Designing a minibinder against a thiamine pyrophosphate enzyme domain

The surface this binder covers is formed mainly by two helices of the target and the loops that follow them. Glycines, alanines and aliphatic side chains make up its middle, with charged residues around the rim. The target is a thiamine pyrophosphate enzyme N-terminal TPP-binding domain-containing protein from Pseudomonadota, and the binder is a 71-residue minibinder that lays its first two helices against it.

Target sequence: MTSSAGRNFKPPSPLSAALLIDALRRASISHVVVVPDTVQKSFLAAIGLAPDLTQIMACTEDEAVGINAGLYATGHRPLLSIQNNGIFACINTLRGIALDGAVPTVMLVGLYGYKPTTAPEDSPLRMVNMLEPTLMTWGIPIRCLWSNDDLVGLPQAYEEALNRRGPSALVIPIPTVA

Starting binder sequence: HLSREEQAEQRAEAIIAMFEEFRDRIKENKDPDSEEYKRLKYIFFRIFGIVAPKMDPEVAEELLEIVKEVA

Predicted structure:
């Protein structure tokens, strides 16, 4: 095991909103259920201009999980877009619907408050450093989208979530760009 | 571009339509003892409990009528 002190930190590069839209299309996603997240601002704006994507604004993350589940159950392919604090806010609903209900629940999670000078686990902010441990405690798969090269992971995570009938989180570490 | 009021109306319409379609899919299930039927009903009622308190009373009442058709 190499210690974090013995490695150079490689900062993330911003995801292109256009390429992220392309990834949604490759996954045949038709709906995005949103609680607005500033990390994803340019991506959410791009959804608003894409006629093949239906954006549904939710009032809370619990509601967003519920709407997403209803869209899944009615034959649609939805995606959830929220921030890290939203995960903490809706963790029991993820347990009740995504885990206990066996509902595929793919989530883009903005890492609000993260300063990409260190790894997220070394952040002084609990809203950053506790996201992954929280998801892991509940057995929710998590991956981070560090650059555009990682976007191939979105359609993969979507199919894995469908096959497993469960949740999956994809973290967006820094703001998306137009 | 939609106003806040127009966004709320669009959200309510989408949620009602989703509940109507979900109700119909549950009612199409021929085996109420199957695990899938039970799972779909569980999800359906959980969603109702989460979204209905956030709706205007008229919308919540409409959702309740849909939910009663499955109960």
């Amino acid at each position: 095991m190499t210690s974090s002190a013995g490695r150079n930190f490689k900062p993330p590069s911003p995801l292109s909103a256009a390429l992220l839209i392309d990834a949604l299309r490759r996954a045949s996603i038709s709906h995005v259920v949103v609680v607005p997240d500033t990390v994803q601002k340019s991506f959410l704006a791009a959804i608003g201009l894409a006629p093949d994507l239906t954006q549904i604004m939710a009032c809370t993350e619990d509601e967003a999980v519920g709407i997403n589940a209803g869209l899944y159950a009615t034959g649609h392919r939805p995606l959830l877009s929220i921030q890290n604090n939203g995960i903490f806010a809706c963790i029991n609903t993820l347990r009740g619907i995504a885990l206990d209900g066996a509902v595929p629940t793919v989530m883009l999670v903005g890492l609000y408050g993260y300063k990409p000078t260190t790894a997220p686990e070394d952040s002084p902010l609990r809203m950053v450093n506790m996201l992954e441990p929280t998801l892991m405690t509940w057995g929710i798969p998590i991956r981070c989208l560090w650059s555009n090269d990682d976007l191939v992971g979105l359609p993969q995570a979507y199919e894995e979530a469908l096959n497993r009938r469960g949740p999956s989180a994809l973290v967006i570490p820094i703001p998306t760009v137009a | 571009h939609l106003s806040r009021e127009e966004q709320a109306e669009q959200r309510a319409e989408a949620i009602i339509a989703m509940f109507e379609e979900f109700r119909d899919r549950i009612k199409e299930n021929k085996d109420p003892d199957s695990e899938e039927y039970k799972r779909l009903k569980y999800i359906f009622f959980r969603i109702f409990g989460i979204v209905a308190p956030k709706m205007d009373p008229e919308v919540a009442e409409e959702l309740l009528e849909i939910v009663k058709e499955v109960a």

All structures and binding effects described here are computed, and none has been measured. Each variant makes one replacement in the parent, the best design so far, and is compared with it.

1. R to H at position 39 replaces a helix 2 arginine that hydrogen-bonds to target Y72 and the backbone of G101 and A102, close to the like-charged R165. With histidine, the model suggests, the binder may well bind far less avidly. H39 keeps the bond to target G101 and adds one to R165, but those to Y72 and A102 go, as does the salt bridge from binder E36 to R165. Arginine's reach probably outweighs any charge repulsion.

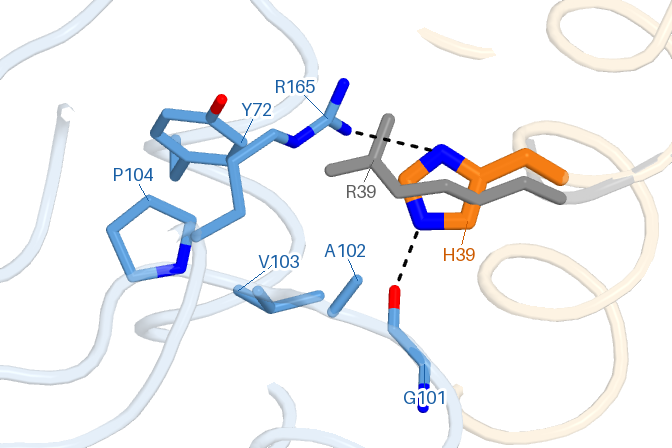
R to H at position 39, with the old side chain gray, the new one orange, and target Y72, G101, A102 and R165 among the residues in blue. The close-ups each come from a single predicted structure, whose polar contacts are dashed; some don't hold up in repeat predictions, and the text doesn't count them.

2. I to S at position 43 changes a helix 2 residue resting on target G101 and V103. The likely effect is that predicted binding gets much weaker. No reliable placement of the binder emerges, so I can only infer that a small, polar serine leaves this nonpolar spot poorly covered.

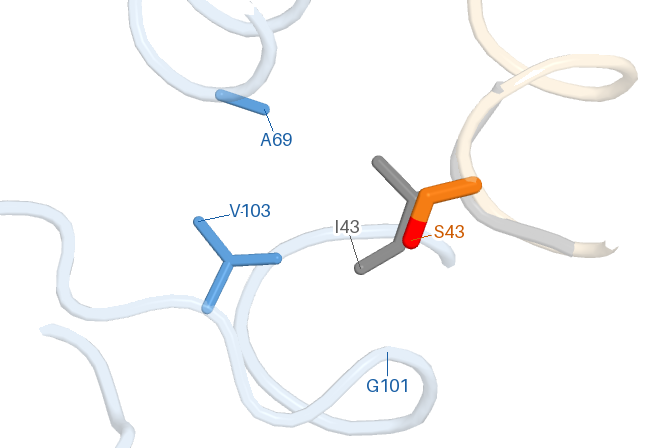
I to S at position 43, laid onto the parent's pose beside target A69, G101 and V103.

3. F to Y at position 22 adds a hydroxyl to the helix 1 ring lying over target G70, A73 and T74. Predicted affinity after this replacement is greatly reduced. Tyrosine touches the same three residues, but binder R39 loses its bonds to target Y72 and A102, and binder E36 its salt bridge. Binder E21 gains a hydrogen bond to target H76, and binder K54 meets target E63. Accommodating the hydroxyl may disturb the fit farther away.

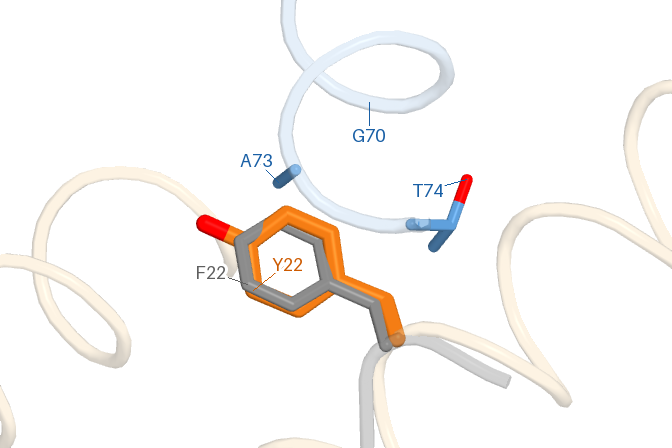
F to Y at position 22, with target G70, A73 and T74.

4. E to Y at position 21 replaces a helix 1 glutamate that leans on target T74. With tyrosine, the binder is predicted to bind much less avidly. Its bound arrangement is uncertain, so there are no contacts to explain the loss, though the ring may be too bulky here.

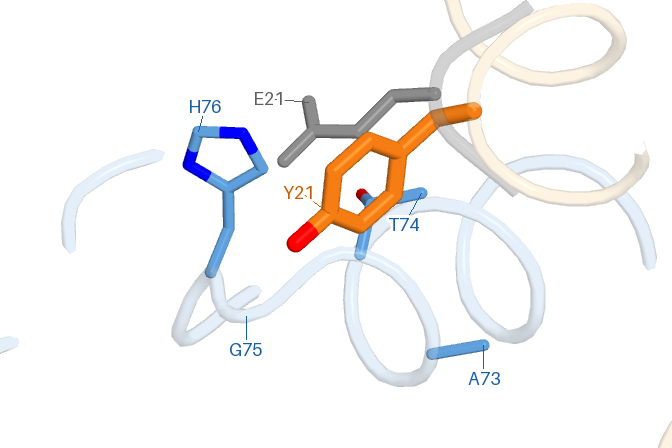
E to Y at position 21, with target A73, T74, G75 and H76.

5. Y to T at position 42 exchanges a helix 2 tyrosine that covers target G96, D100 and G101 and hydrogen-bonds to the G96 backbone. The expected effect is that binding gets far weaker. The binder sits differently, and T42 has no consistent partner. Threonine is presumably too short to supply either the ring's packing or its distant hydroxyl.

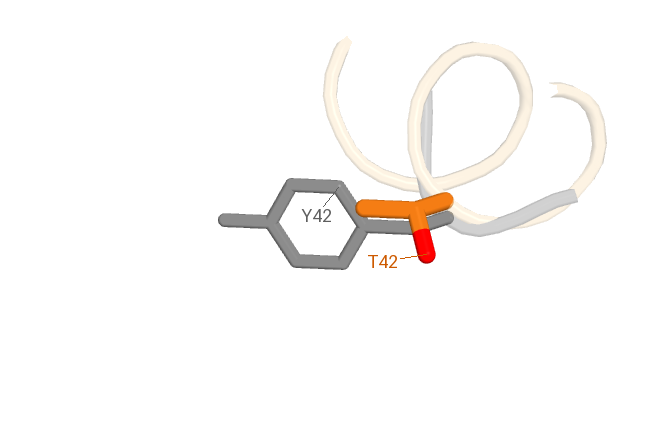
Y to T at position 42, with the parent laid onto the new pose and no target residue near enough to draw.

6. E to R at position 36 reverses the charge of a helix 2 residue that forms a salt bridge with target R165. Modelled affinity is sharply reduced. R36 finds no lasting contact, although binder K54 reaches target E63. The likely cost is trading an ion pair for another positive charge where target R165 and binder R39 already lie close together.

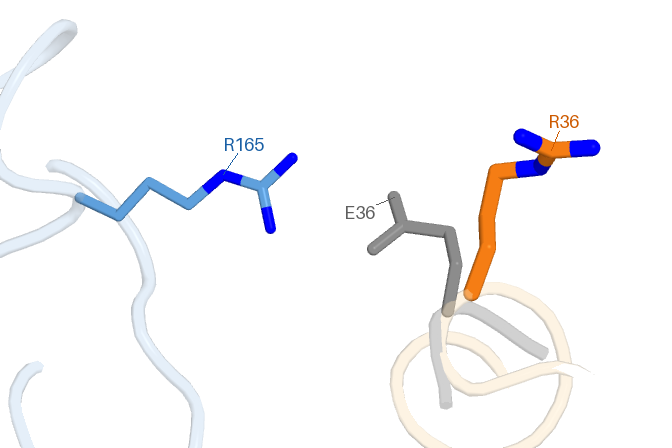
E to R at position 36, with target R165.

7. R to A at position 25 trims a helix 1 arginine that lies against target T74 and hydrogen-bonds to its backbone. With alanine, the binder may well bind far less avidly, according to the prediction. A25 makes no steady contact, and new ones from binder E21 and K54 to target H76 and E63, respectively, do not compensate. The end of this target helix seems to need a long hydrogen-bond donor.

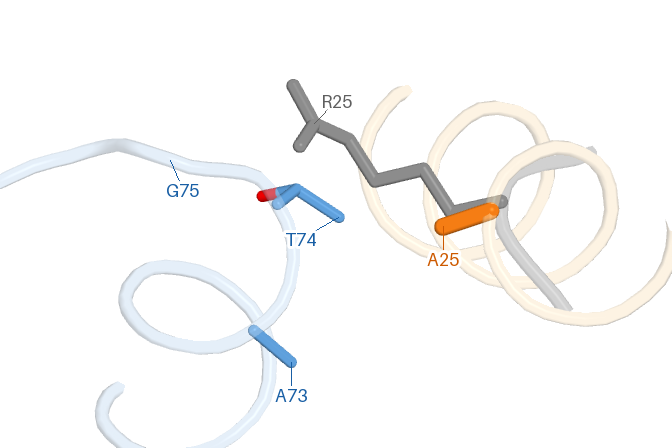
R to A at position 25, with target A73, T74 and G75.

8. I to V at position 47 takes one carbon from a helix 2 side chain seated on target G66 and A69. The computed effect is that binding gets neither appreciably stronger nor weaker, and the parent stays. V47 keeps G66 and gives up A69. Binder Y42 and I43 lose some packing while R39, I50 and K54 gain some, so the changes plausibly cancel.

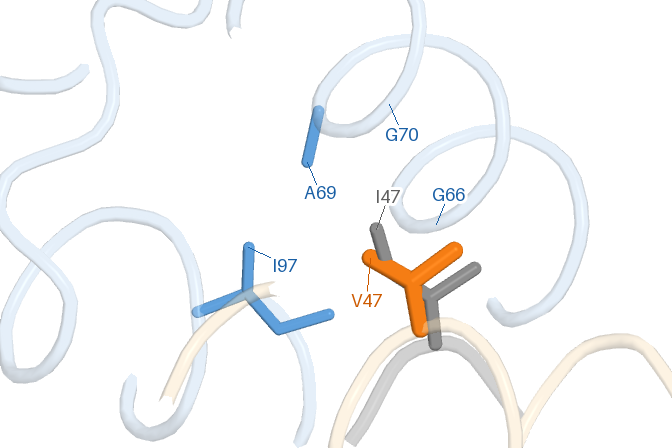
I to V at position 47, with target G66, A69, G70 and I97.

9. F to E at position 22 puts a carboxylate in place of the ring covering target G70, A73 and T74. Predicted affinity falls steeply. The model cannot place this variant with confidence. Burying a charge is costly, and together with the tyrosine result this suggests that the site prefers a wholly nonpolar side chain.

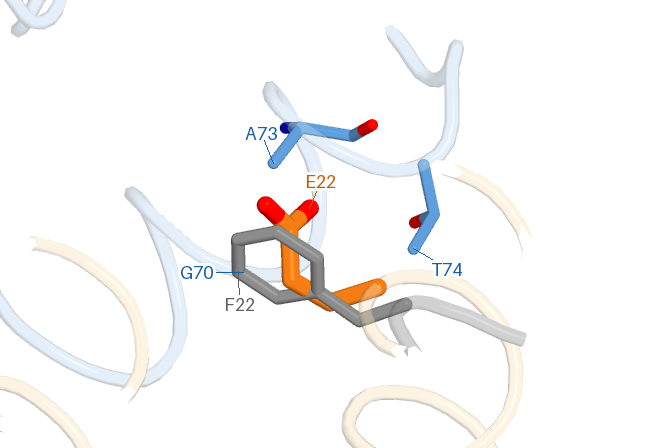
F to E at position 22, laid onto the parent's pose beside target G70, A73 and T74.

10. R to M at position 46 neutralizes a helix 2 residue that runs along target G96 and I97, near the positive R95. With methionine, the binder is expected to bind much as before, and the replacement is not kept. M46 preserves the packing without the like-charge pairing, while binder R11 picks up target C59 and binder K54 target E63. The aliphatic stem apparently matters more here than the charge.

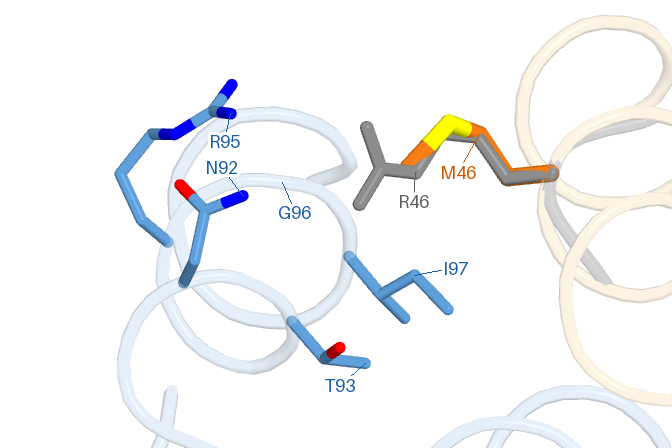
R to M at position 46, with target R95, G96 and I97.

11. R to F at position 25 substitutes a ring for the arginine bonded to the backbone of target T74. The likely effect, as modelled, is much weaker binding. F25 only grazes target A73, binder I50 loses target E63, and binder E21 gains a bond to target H76. Like alanine, phenylalanine has no side-chain donor, which points to the backbone hydrogen bond as the missing piece.

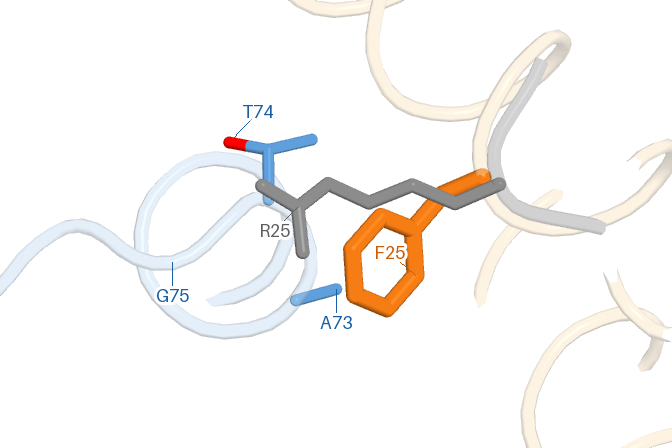
R to F at position 25, with target A73, T74 and G75.

12. R to I at position 11 replaces the helix 1 arginine that forms a salt bridge with target E63. Computed affinity after the replacement is greatly reduced. I11 just brushes target I56 and M57, and binder K54 settles against E63. Such light packing probably cannot repay the lost ion pair.

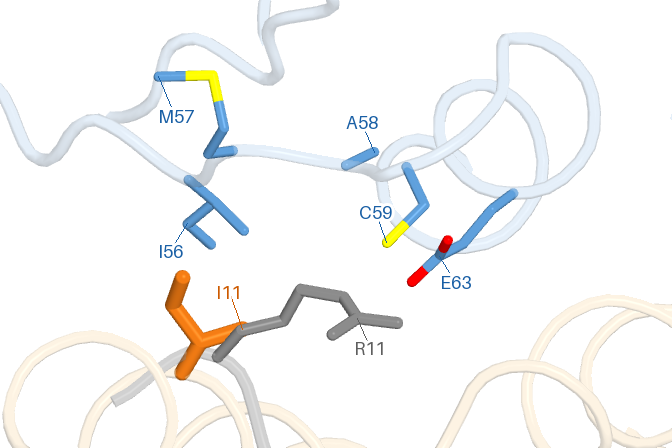
R to I at position 11, with target I56, M57 and E63.

13. M to D at position 18 changes a helix 1 methionine lying on target G70. With aspartate, the modelled binder may well bind far less avidly. No dependable complex is predicted. Glycine leaves the target's helix backbone exposed, and a short, charged side chain would presumably cover it poorly while paying to shed water.

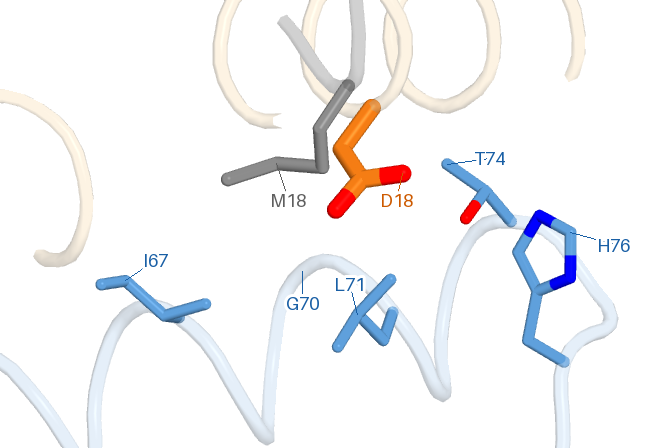
M to D at position 18, with target I67, G70, L71 and T74.

14. R to K at position 11 offers target E63 a different positive partner for its salt bridge. The predicted effect is that binding gets stronger, and this variant becomes the parent. K11 keeps the bridge and adds a hydrogen bond to the backbone of target M57. Binder M18, I50 and V51 gain packing on target L71, I97 and G66, respectively, while binder R39 loses some packing and I50 leaves target E63. Lysine probably helps by retaining the charge that isoleucine lacks while also engaging the target's strand.

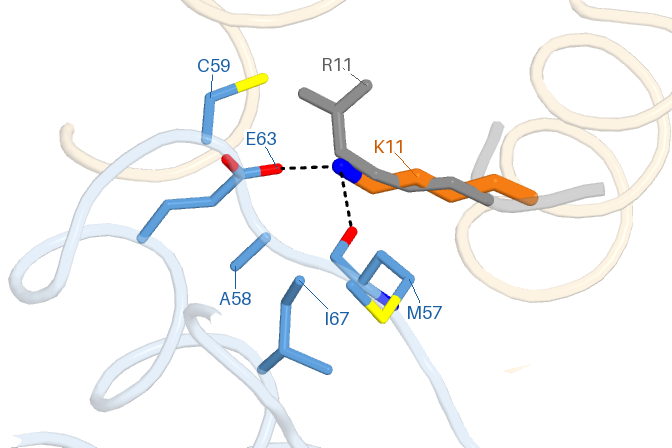
R to K at position 11, with target M57, A58, C59 and E63.

15. M to F at position 18 introduces a ring where the parent's methionine now touches target G70 and L71. Expected affinity is much reduced. The prediction settles on no clear binding mode. Being nonpolar is evidently not enough, and I suspect a rigid ring cannot fit where methionine can bend.

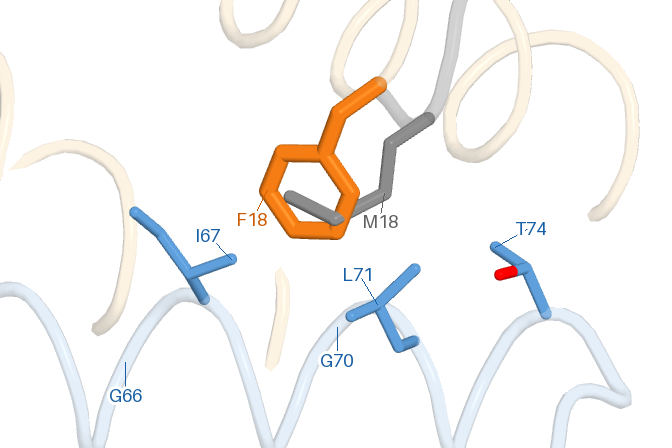
M to F at position 18, with target G66, I67, G70 and L71.

16. M to H at position 18 puts a smaller, more polar ring in place of that same methionine on target G70 and L71. With histidine, the binder is predicted to bind far less avidly. Its placement is again unresolved. Aspartate, phenylalanine and histidine together suggest that this position needs both flexibility and nonpolar character.

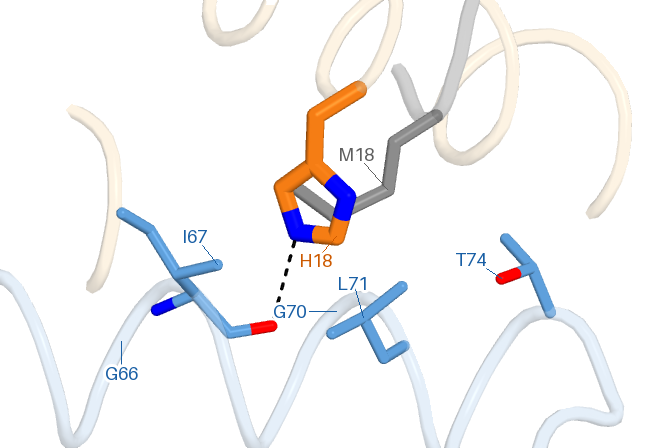
M to H at position 18, with target G66, I67, G70 and L71.

17. I to V at position 50 shortens a helix 2 residue that, in the parent, contacts target D62, T93 and I97. The modelled effect is that binding gets stronger, so V50 joins K11 in the parent. Valine sits on target D62 and E63, leaving T93 and I97, and binder K54 gains contacts with target C59 and T60. The smaller side chain may let this part of the helix settle closer to that loop.

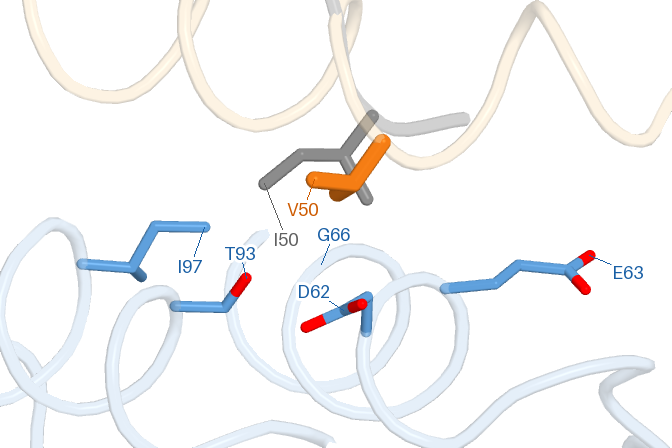
I to V at position 50, with target D62, E63, T93 and I97.

18. K to N at position 54 replaces the helix 2 lysine lying against target C59, T60 and E63. Predicted affinity is essentially unchanged, and the parent keeps lysine. N54 still touches target C59 and E63 but not T60, which suggests that neither that contact nor the positive charge contributes much.

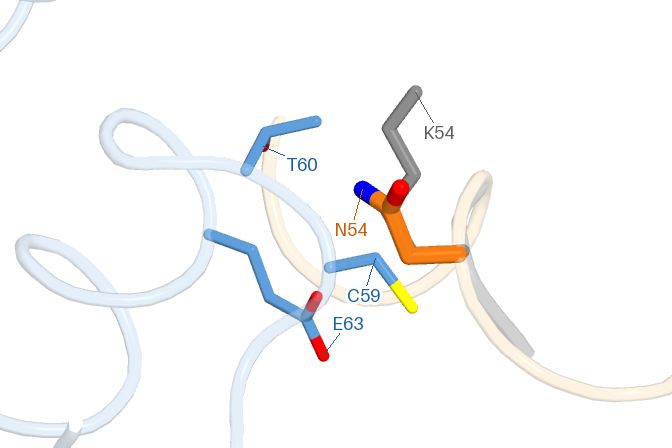
K to N at position 54, with target C59, T60 and E63.

The best design carries R to K at position 11 and I to V at position 50. It is predicted to bind far better than the starting design, and its interface is modelled with confidence.

Final binder sequence: HLSREEQAEQKAEAIIAMFEEFRDRIKENKDPDSEEYKRLKYIFFRIFGVVAPKMDPEVAEELLEIVKEVA

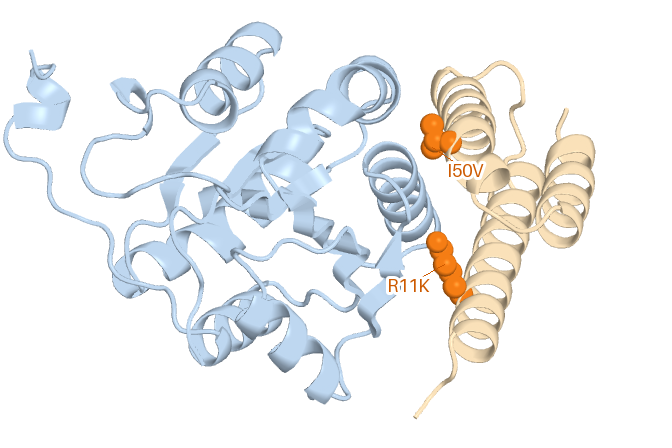
The whole final complex, with the target pale blue, the binder pale orange, and the changed binder side chains K11 and V50 as orange spheres.

The predictions favor a binder that covers this target's glycine-rich surface with closely fitted nonpolar side chains: a flexible M18 over target G70 and L71, F22 against A73 and T74, and I43 on G101 and V103. Around these they favor binder side chains long enough to hydrogen-bond to the target's backbone, with R25 reaching T74, R39 reaching G101 and A102, and Y42 reaching G96. Complementary charges complete the interface, with binder E36 facing target R165 and a positive residue at 11, preferably lysine, facing target E63.

Valine is preferred to isoleucine at binder position 50, while 46, 47 and 54 accept methionine, valine and asparagine, respectively, with little predicted change. The predictions argue against polar groups at 18, 22 and 43, rings at 18, 21 and 25, shortening the backbone-bonding residues at 25, 39 and 42, and breaking either salt bridge.